The starting design was an antibody Fv set against a carrier domain-containing protein from the Rhizobium/Agrobacterium group.

Target sequence: MQSVNDRVIVVIGDTFGLASDDISLEDTADDIDGWDSLNHVTLMLRLSREFGIHIQPTETEGLANVGALVEFIQSKIA

Starting design: VH: QVQLVQSGAEVKKPGSSVKVSCKASGGSFNNLRTSWVRQAPGQGLEWMGGILLRFDKINYAQKFQGRVTITADESSAYMELSSLRSEDTAVYYCATSEFEEGGGASEYWGQGTLVTVSS VL: DIQMTQSPSTLSASVGDRVTITCRASQNIRKKLAWYQQKPGKAPNLLIYKASNLETGVPSRFSGSGSGTEFTLTISSLQPDDLATYYCQQESNLSTFGQGTKVEVK

Backbone model:
């Protein structure tokens, strides 16, 4: 059973074509090639599907890094 | 500004363990990415491992896997190295960055702790 | 572990010289590279993070460039205060320092 951290990282990797080992919790959207506003929406849809939740992209606007996104997901599934 | 103050110098016998502490002021380790780095006399810097306390994420360099234990709470971080040998004689540093503002690099460094391992 | 190889190991230069230090990674680390300066008896000081970003308070004569596997630290005009040992560090997978480059006075 994968942790929430690991599951989020896998979805990010699948969305942007990166291996999981290449993604860090401190990575920002600027640190990951292709993470623009359009692909942010795509990522939120994929995370919503992965975790069985609904994420509005505006809820995750301004999150500092991957770790903040993990914490947001954790709060939604708790 | 985060400031890091480490525990004092230690002299240890081979086969024993050492636990070095690092205390933060102006910040909490829960908001810091923390690394332990050592430097033997006349040698370069060597990364030993690190901790993201907020996410319970701990990583060790392969060389130290099985001998090093890194822990932390909000005010203090610790590195324990077991089965000491003479080549473990070094200055040991804690080094951090603020997790949300860091770029993966260590902005703040403790003053260093000299650990001498001798018979 | 990802290996980091610095060159040269020792560099002799005069005040005012342009100094270039290179760092090569054994695999692609994107821009997850930092540069540090260390003077004898002192902890390292961060110069550059994410390959090219100058840390606050670091003189503008320092610059970093590179991506992937090859990275460069440049000092445009060496000053007496810059005589030190310089280290690169990758943070792509775990972390690794280069072996260091000692800059000496010619």
């Amino acid at each position: 059973m994968q942790s929430v951290n690991d599951r989020v990282i896998v979805v990010i990797g699948d969305t942007f074509g990166l291996a999981s080992d290449d993604i860090s919790l401190e990575d920002t959207a600027d640190d990951i090639d292709g993470w623009d506003s359009l692909n942010h929406v795509t990522l939120m849809l994929r995370l919503s599907r992965e975790f069985g939740i609904h994420i509005q992209p505006t809820e995750t606007e301004g999150l500092a890094n991957v770790g903040a996104l993990v914490e947001f997901i954790q709060s939604k599934i708790a | 500004q985060v400031q890091l103050v480490q525990s004092g110098a230690e002299v240890k016998k081979p086969g024993s363990s050492v636990k070095v502490s690092c205390k933060a002021s102006g910040g909490s380790f829960n908001n810091l990415r923390t690394s332990w780095v050592r430097q033997a006399p006349g040698q370069g810097l060597e990364w030993m491992g690190g901790i993201l306390l907020r996410f319970d994420k701990i990583n060790y360099a392969q060389k130290f896997q099985g001998r090093v234990t890194i822990t932390a709470d909000e005010s203090s971080a610790y590195m324990e190295l077991s089965s000491l040998r003479s080549e473990d004689t070094a200055v040991y540093y804690c080094a951090t960055s603020e997790f949300e503002e860091g770029g993966g690099a260590s902005e703040y460094w403790g003053q260093g702790t000299l650990v001498t391992v001798s018979s | 572990d990802i290996q980091m190889t610095q060159s040269p190991s020792t560099l002799s230069a005069s005040v005012g010289d342009r100094v270039t230090i290179t760092c090569r990674a054994s695999q692609n680390i994107r821009k997850k590279l930092a540069w540090y300066q260390q003077k004898p008896g002192k902890a390292p000081n961060l110069l550059i993070y994410k390959a090219s970003n100058l840390e606050t308070g670091v003189p503008s004569r320092f610059s970093g460039s590179g991506s992937g596997t090859e990275f460069t630290l440049t000092i445009s005009s060496l000053q007496p205060d810059d005589l030190a040992t310089y280290y690169c560090q990758q943070e792509s997978n775990l972390s690794t320092f280069g072996q260091g480059t000692k800059v000496e006075v010619k």

Binder residues carry the prefix H: (heavy chain) or L: (light chain), and target residues have none. Numbering is sequential along each chain. All structures and outcomes came from computational prediction, and none was measured.

The Fv sat on an acidic surface of loops and short helical stretches. H:Leu52, H:Phe55 and H:Phe99 gathered around Leu25, with H:Phe55 also reaching Gly67 and Glu71, and H:Phe99 reaching Glu26, Asn65 and Gly67. Salt bridges joined H:Arg33 to Glu26, H:Arg54 to Glu71, L:Lys50 to Asp31, and both L:Arg30 and L:Lys32 to Asp27.

## Mutant 1

Changing H:phenylalanine 99 to glycine and L:lysine 32 to asparagine made predicted affinity far lower than at the start. The CDR-H3 ring had lain against Leu25 and its surroundings, while the CDR-L1 lysine had paired with Asp27 and hydrogen-bonded to Ser24 and the Asp22 backbone. No reliable pose emerged, and either loss could have been responsible.

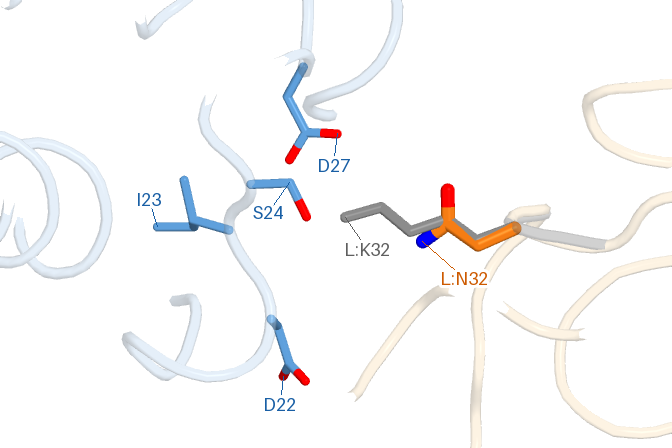
L:lysine 32 to asparagine, laid onto the earlier pose near Asp22, Ser24 and Asp27, with the old side chain gray, the new one orange and target residues blue. In every panel, a dashed line is a polar contact in that particular model; the text follows the consensus of the predictions, so the two can differ.

## Mutant 2

With H:leucine 52 to asparagine and H:phenylalanine 99 to tyrosine, predicted affinity was lower. Both original side chains had touched Leu25. The new placement was uncertain, but an amide and a hydroxyl may have been costly to bury beside a nonpolar residue.

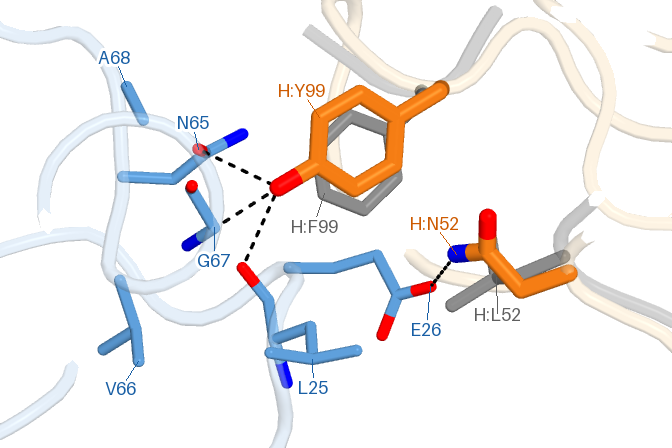
H:leucine 52 to asparagine and H:phenylalanine 99 to tyrosine, near Leu25, Glu26, Asn65 and Gly67.

## Mutant 3

The edit H:glycine 104 to leucine, in CDR-H3, left predicted affinity about the same. Glycine had made no persistent contact, whereas leucine rested against Glu26, as H:Arg33 now also did. The extra packing brought no clear benefit, and the starting design remained the current lead.

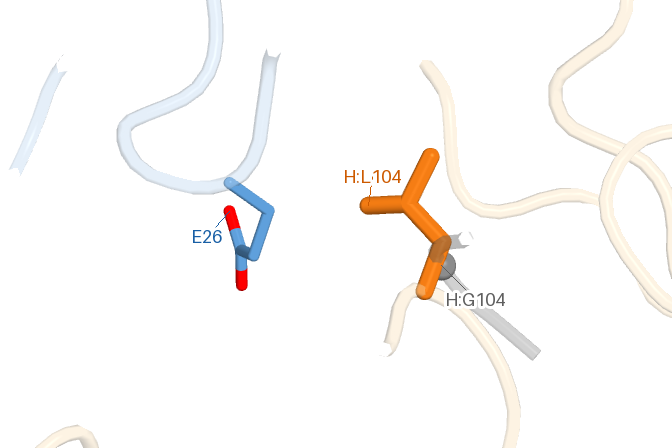
H:glycine 104 to leucine, beside Glu26.

## Mutant 4

Predicted affinity was far lower after L:arginine 30 to isoleucine and L:lysine 32 to asparagine. Besides pairing with Asp27, the arginine had hydrogen-bonded to the backbone of Asp22 and Asp31. The complex could not be modelled with confidence, plausibly because CDR-L1 had lost its positive charges facing this acidic stretch.

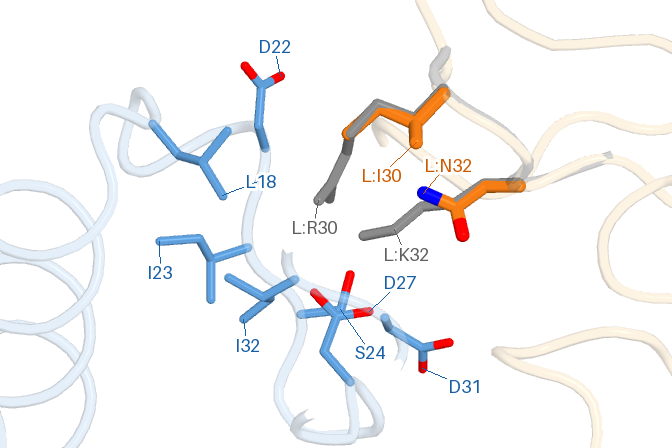
L:arginine 30 to isoleucine and L:lysine 32 to asparagine, laid onto the earlier pose near Asp22, Asp27 and Asp31.

## Mutant 5

On its own, H:arginine 54 to isoleucine gave much lower predicted affinity. This CDR-H2 arginine had both lain against Glu71 and formed a salt bridge with it. Isoleucine yielded no dependable pose, suggesting that a short hydrocarbon could not replace a long, charged side chain.

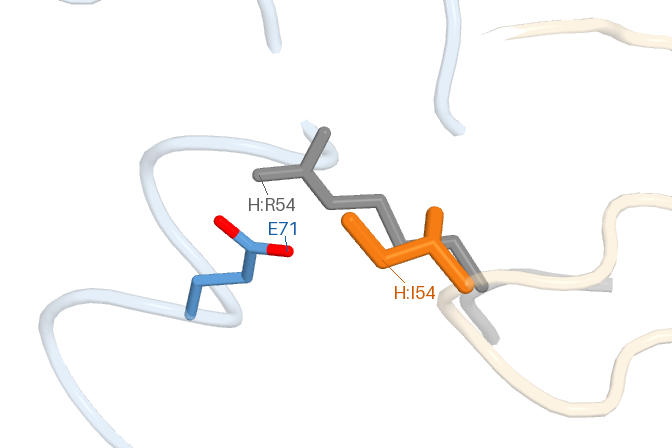
H:arginine 54 to isoleucine, beside Glu71.

## Mutant 6

Combining H:phenylalanine 99 to leucine with L:glutamate 91 to threonine sent predicted affinity far lower. The CDR-L3 glutamate had only grazed Ser24, whereas the ring had spread from Leu25 to Gly67. Leucine may have been too small to cover that surface, although the pose was unresolved and the edits were not separated.

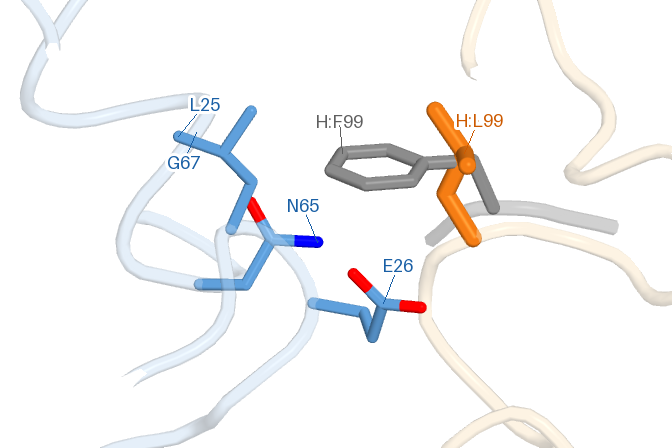
H:phenylalanine 99 to leucine, laid onto the earlier pose near Leu25, Glu26, Asn65 and Gly67.

## Mutant 7

The mutant carrying H:arginine 33 to glycine and L:lysine 50 to aspartate had lower predicted affinity. The edits removed salt-bridge partners of Glu26 and Asp31, from CDR-H1 and CDR-L2 respectively. No trustworthy pose was found, though the new aspartate might also have repelled Asp31.

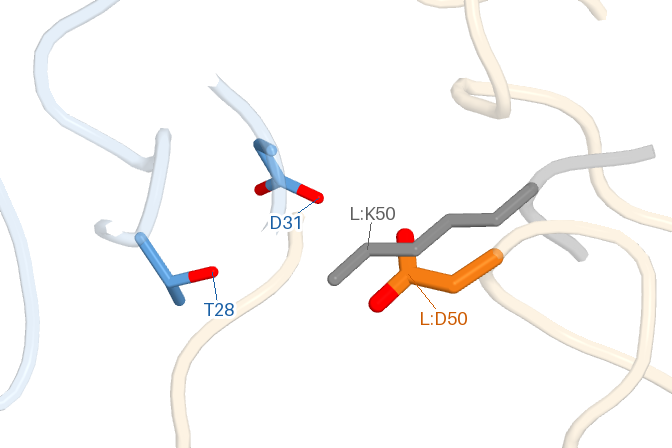
L:lysine 50 to aspartate, near Thr28 and Asp31.

## Mutant 8

Far lower predicted affinity followed H:arginine 54 to glutamate and H:glutamate 100 to glutamine. The first edit reversed the charge facing Glu71, and the second altered a residue that had just brushed Ala64 and Asn65. The binder had no well-defined position. Given mutant 5, losing the arginine may have been explanation enough.

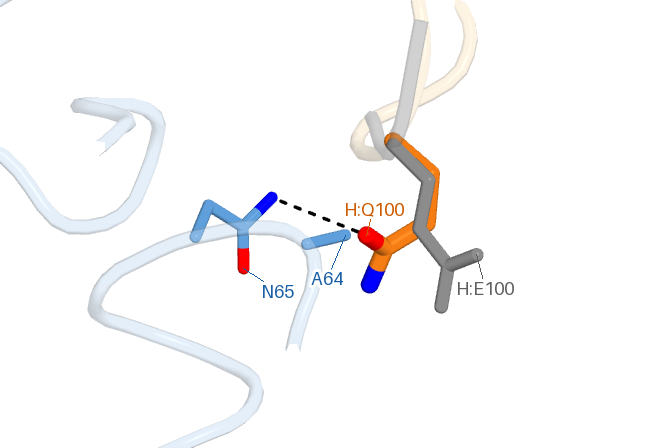
H:glutamate 100 to glutamine, near Ala64 and Asn65.

## Mutant 9

When H:leucine 52 to isoleucine was paired with H:phenylalanine 99 to asparagine, predicted affinity was much lower. Around Leu25, one side chain changed its branching and the other became small and polar. This probably disturbed the nonpolar cluster, but no firm pose was available to show how.

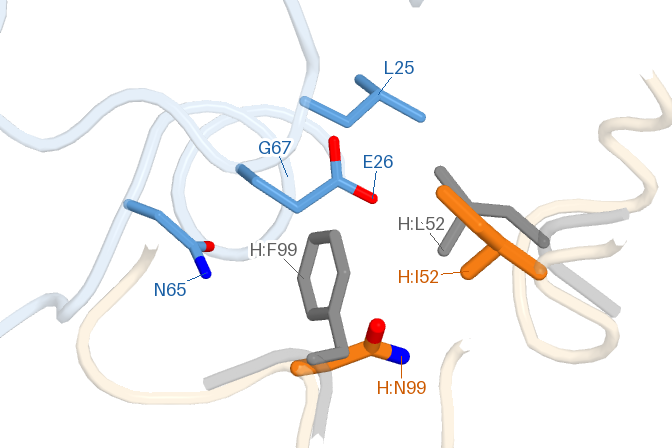
H:leucine 52 to isoleucine and H:phenylalanine 99 to asparagine, near Leu25, Glu26, Asn65 and Gly67.

## Mutant 10

Together, H:leucine 32 to tyrosine and L:glutamate 91 to leucine gave higher predicted affinity. The CDR-H1 residue had no lasting target contact in either form, and L:Leu91 only skimmed Ser24, as glutamate had. The contacts did not explain the gain, although shedding a negative charge near an acidic target may have helped. This mutant became the current lead, and both edits were carried forward.

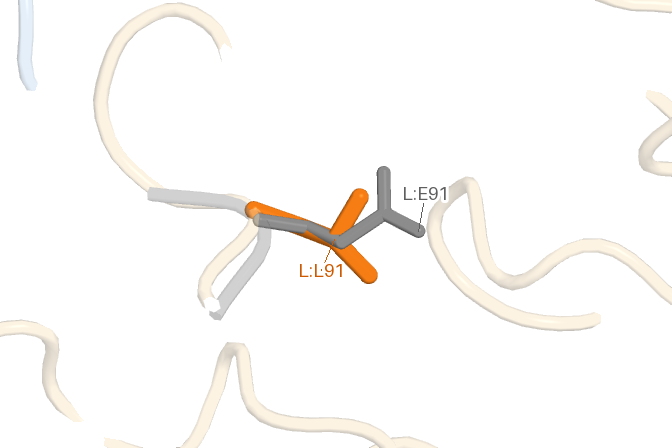
L:glutamate 91 to leucine, with no target residue close enough to be drawn.

## Mutant 11

Relative to the current lead, H:arginine 54 to isoleucine with H:phenylalanine 55 to tyrosine made predicted affinity far lower. The arginine had paired with Glu71, and the ring had covered Leu25, Gly67, Val70 and Glu71. No credible pose resulted. Because the isoleucine edit alone had been damaging in mutant 5, little could be concluded about tyrosine.

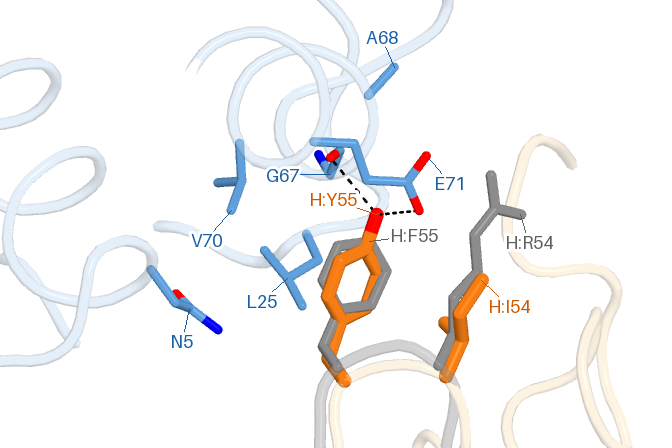
H:arginine 54 to isoleucine and H:phenylalanine 55 to tyrosine, near Leu25, Gly67, Val70 and Glu71.

## Mutant 12

Predicted affinity was higher with H:phenylalanine 29 to leucine and H:glycine 104 to leucine. The CDR-H1 position made no sustained contact before or after, while H:Leu104 packed against Ser24 and Glu26, where glycine had scarcely reached Glu26. Since that leucine had been neutral in mutant 3, the gain may have depended on its partner edit or on those of mutant 10. Both edits were kept in the current lead.

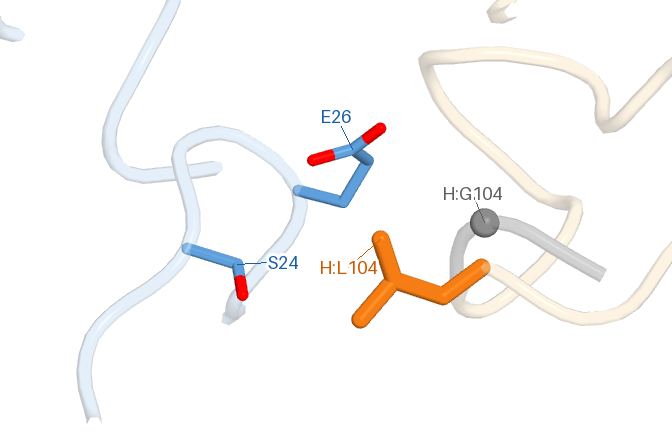
H:glycine 104 to leucine, beside Ser24 and Glu26.

## Mutant 13

The single edit H:leucine 52 to phenylalanine resulted in far lower predicted affinity. Leucine had fitted against Leu25, and the larger ring produced no convincing pose. With the asparagine and isoleucine mutants, this suggested a site sensitive to shape, where nonpolar character alone was insufficient.

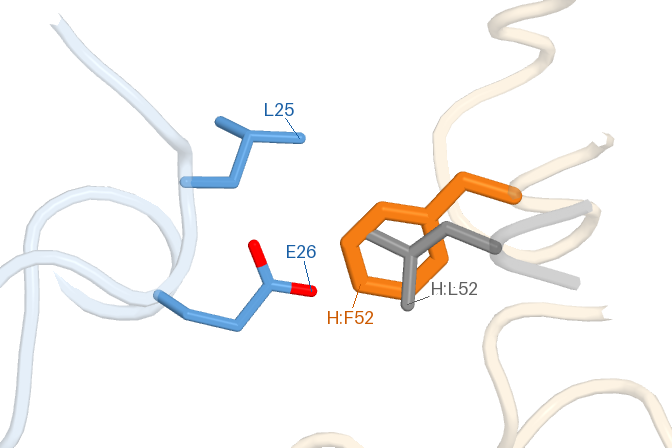
H:leucine 52 to phenylalanine, near Leu25 and Glu26.

## Mutant 14

Changing L:serine 92 to glycine, in CDR-L3, made predicted affinity far higher. Serine's hydrogen bond to Asp22 disappeared, as did that from L:Lys32 to the Asp22 backbone, and glycine only lightly met Ser24. However, L:Asn93 gained hydrogen bonds to Ser24 and the Ile23 backbone, and H:Lys57 formed a salt bridge with Asp6. Glycine's small size or flexibility may have let the loop settle more closely. The edit was carried into the current lead.

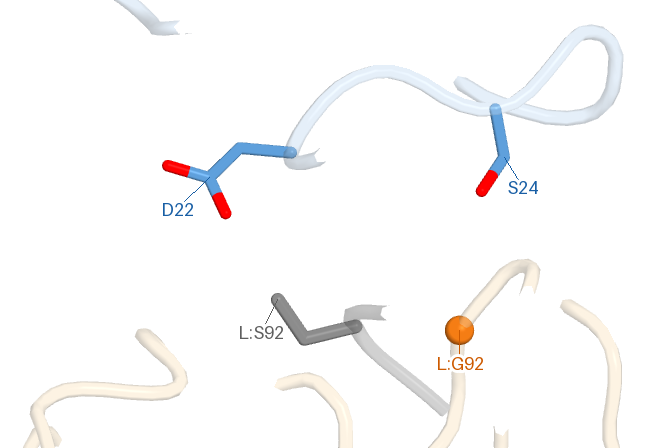
L:serine 92 to glycine, near Asp22 and Ser24.

## Mutant 15

With H:arginine 33 to lysine and L:glycine 92 to valine, predicted affinity was much lower. Lysine preserved the salt bridge to Glu26, and valine pressed against Asp22. Elsewhere, H:Phe55 lost Val70, H:Lys57 lost Asp6 and H:Glu100 lost Ala64. Valine's bulk may have shifted the binder, although a contribution from lysine could not be excluded.

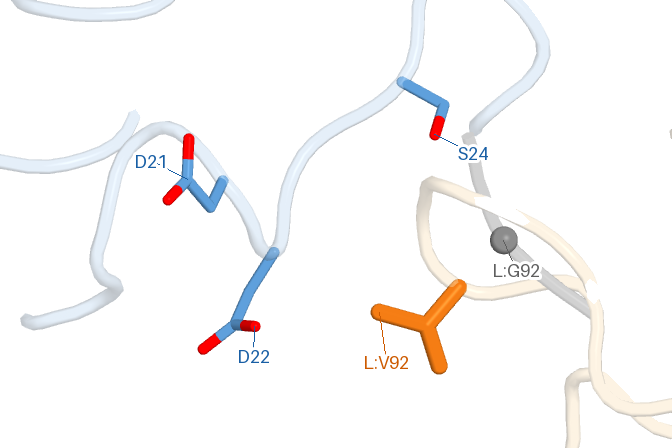
L:glycine 92 to valine, near Asp21, Asp22 and Ser24.

## Mutant 16

The pair H:leucine 104 to lysine and L:glycine 92 to aspartate also gave far lower predicted affinity. Lysine gave up leucine's packing on Ser24 and Glu26 without finding a stable partner, and aspartate sat near the like-charged Asp22, probably repelling it. L:Lys32 gained a salt bridge with Asp31 but lost its hydrogen bond to Ser24, while L:Asn93 released the Ile23 backbone.

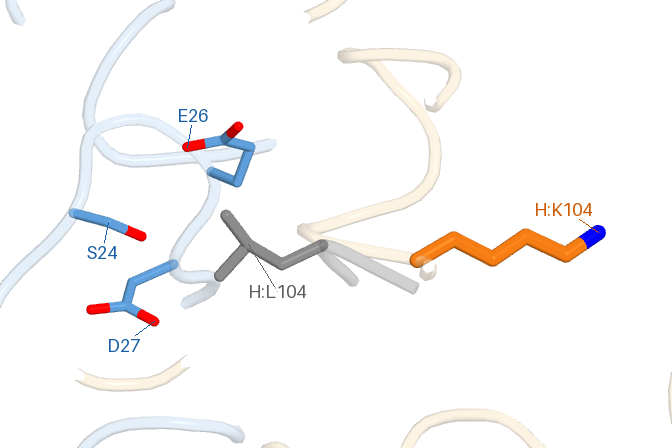
H:leucine 104 to lysine, near Ser24, Glu26 and Asp27.

## Mutant 17

Predicted affinity was lower after L:arginine 30 to lysine. Arginine had hydrogen-bonded to the backbone of Asp22 and Asp31, whereas lysine turned to a salt bridge with Asp33. H:Phe55 picked up Asn5 and L:Asn93 the Asp21 backbone, but L:Lys32 lost Ser24. The site seemed to need arginine's broad hydrogen-bonding head as well as its charge.

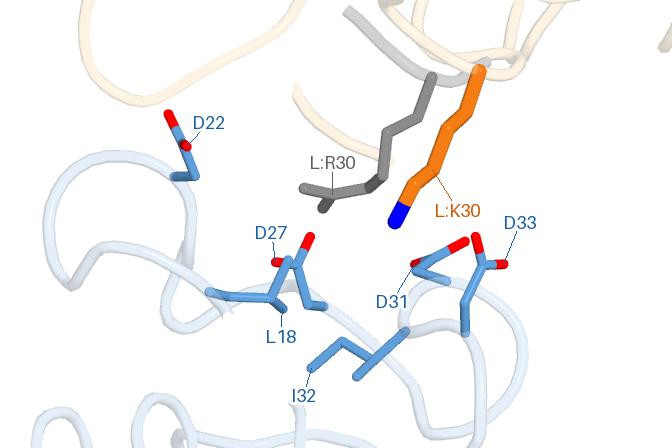
L:arginine 30 to lysine, near Asp22, Asp31 and Asp33.

## Mutant 18

Alone, H:phenylalanine 99 to asparagine left predicted affinity far lower. Phenylalanine had packed against Leu25, Glu26, Asn65 and Gly67, with a backbone hydrogen bond to Asn65, while asparagine held no consistent contact. H:Leu52 gained Glu26 and H:Lys57 traded Asp6 for Leu25, but contacts with Val70 and Ala64 were lost. The ring thus appeared to anchor the interface.

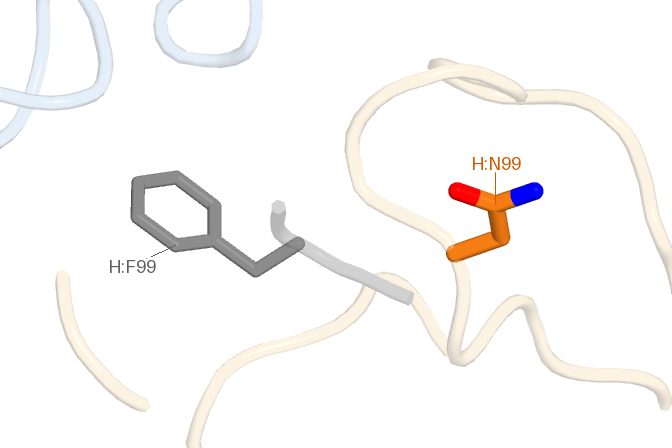
H:phenylalanine 99 to asparagine, with the old binder laid onto the new pose and no target residue close enough to be drawn.

## The resulting design

Mutant 14 was the best overall, with a confidently modelled interface and far higher predicted affinity than the start. It carried H:phenylalanine 29 to leucine, H:leucine 32 to tyrosine, H:glycine 104 to leucine, L:glutamate 91 to leucine and L:serine 92 to glycine.

Final sequence: VH: QVQLVQSGAEVKKPGSSVKVSCKASGGSLNNYRTSWVRQAPGQGLEWMGGILLRFDKINYAQKFQGRVTITADESSAYMELSSLRSEDTAVYYCATSEFEEGGLASEYWGQGTLVTVSS VL: DIQMTQSPSTLSASVGDRVTITCRASQNIRKKLAWYQQKPGKAPNLLIYKASNLETGVPSRFSGSGSGTEFTLTISSLQPDDLATYYCQQLGNLSTFGQGTKVEVK

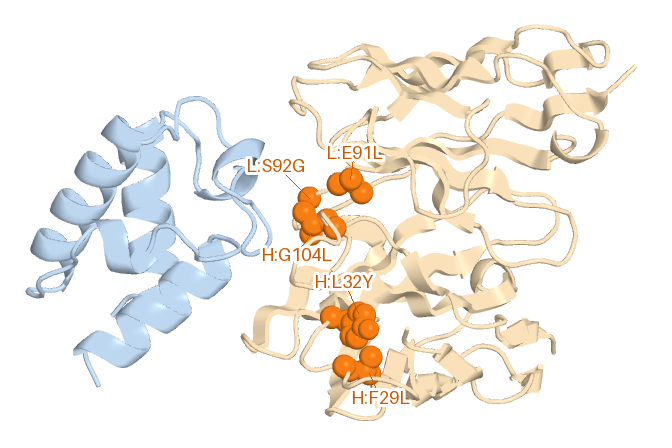
The whole final complex, with the target pale blue, the binder pale orange and side chains that differ from the start as orange spheres.

The predictions favored a closely fitted nonpolar cluster around Leu25, made of H:Leu52, H:Phe99 and H:Phe55, with positive charges along its acidic rim. Single edits supported H:Leu52 and H:Phe99, along with H:Arg54 facing Glu71 and L:Arg30 facing the backbone of Asp22 and Asp31. The evidence for H:Phe55, and for the salt bridges from H:Arg33, L:Lys32 and L:Lys50 to Glu26, Asp27 and Asp31, came only from contacts and paired edits.

Near Ser24, the predictions favored L:Gly92, which apparently let L:Asn93 hydrogen-bond to the target, and more tentatively L:Leu91 and H:Leu104. They disfavored shrinking the H:Phe99 ring, enlarging H:Leu52, adding polarity beside Leu25, removing the rim's positive charges, and placing bulk or negative charge in CDR-L3 next to Asp22.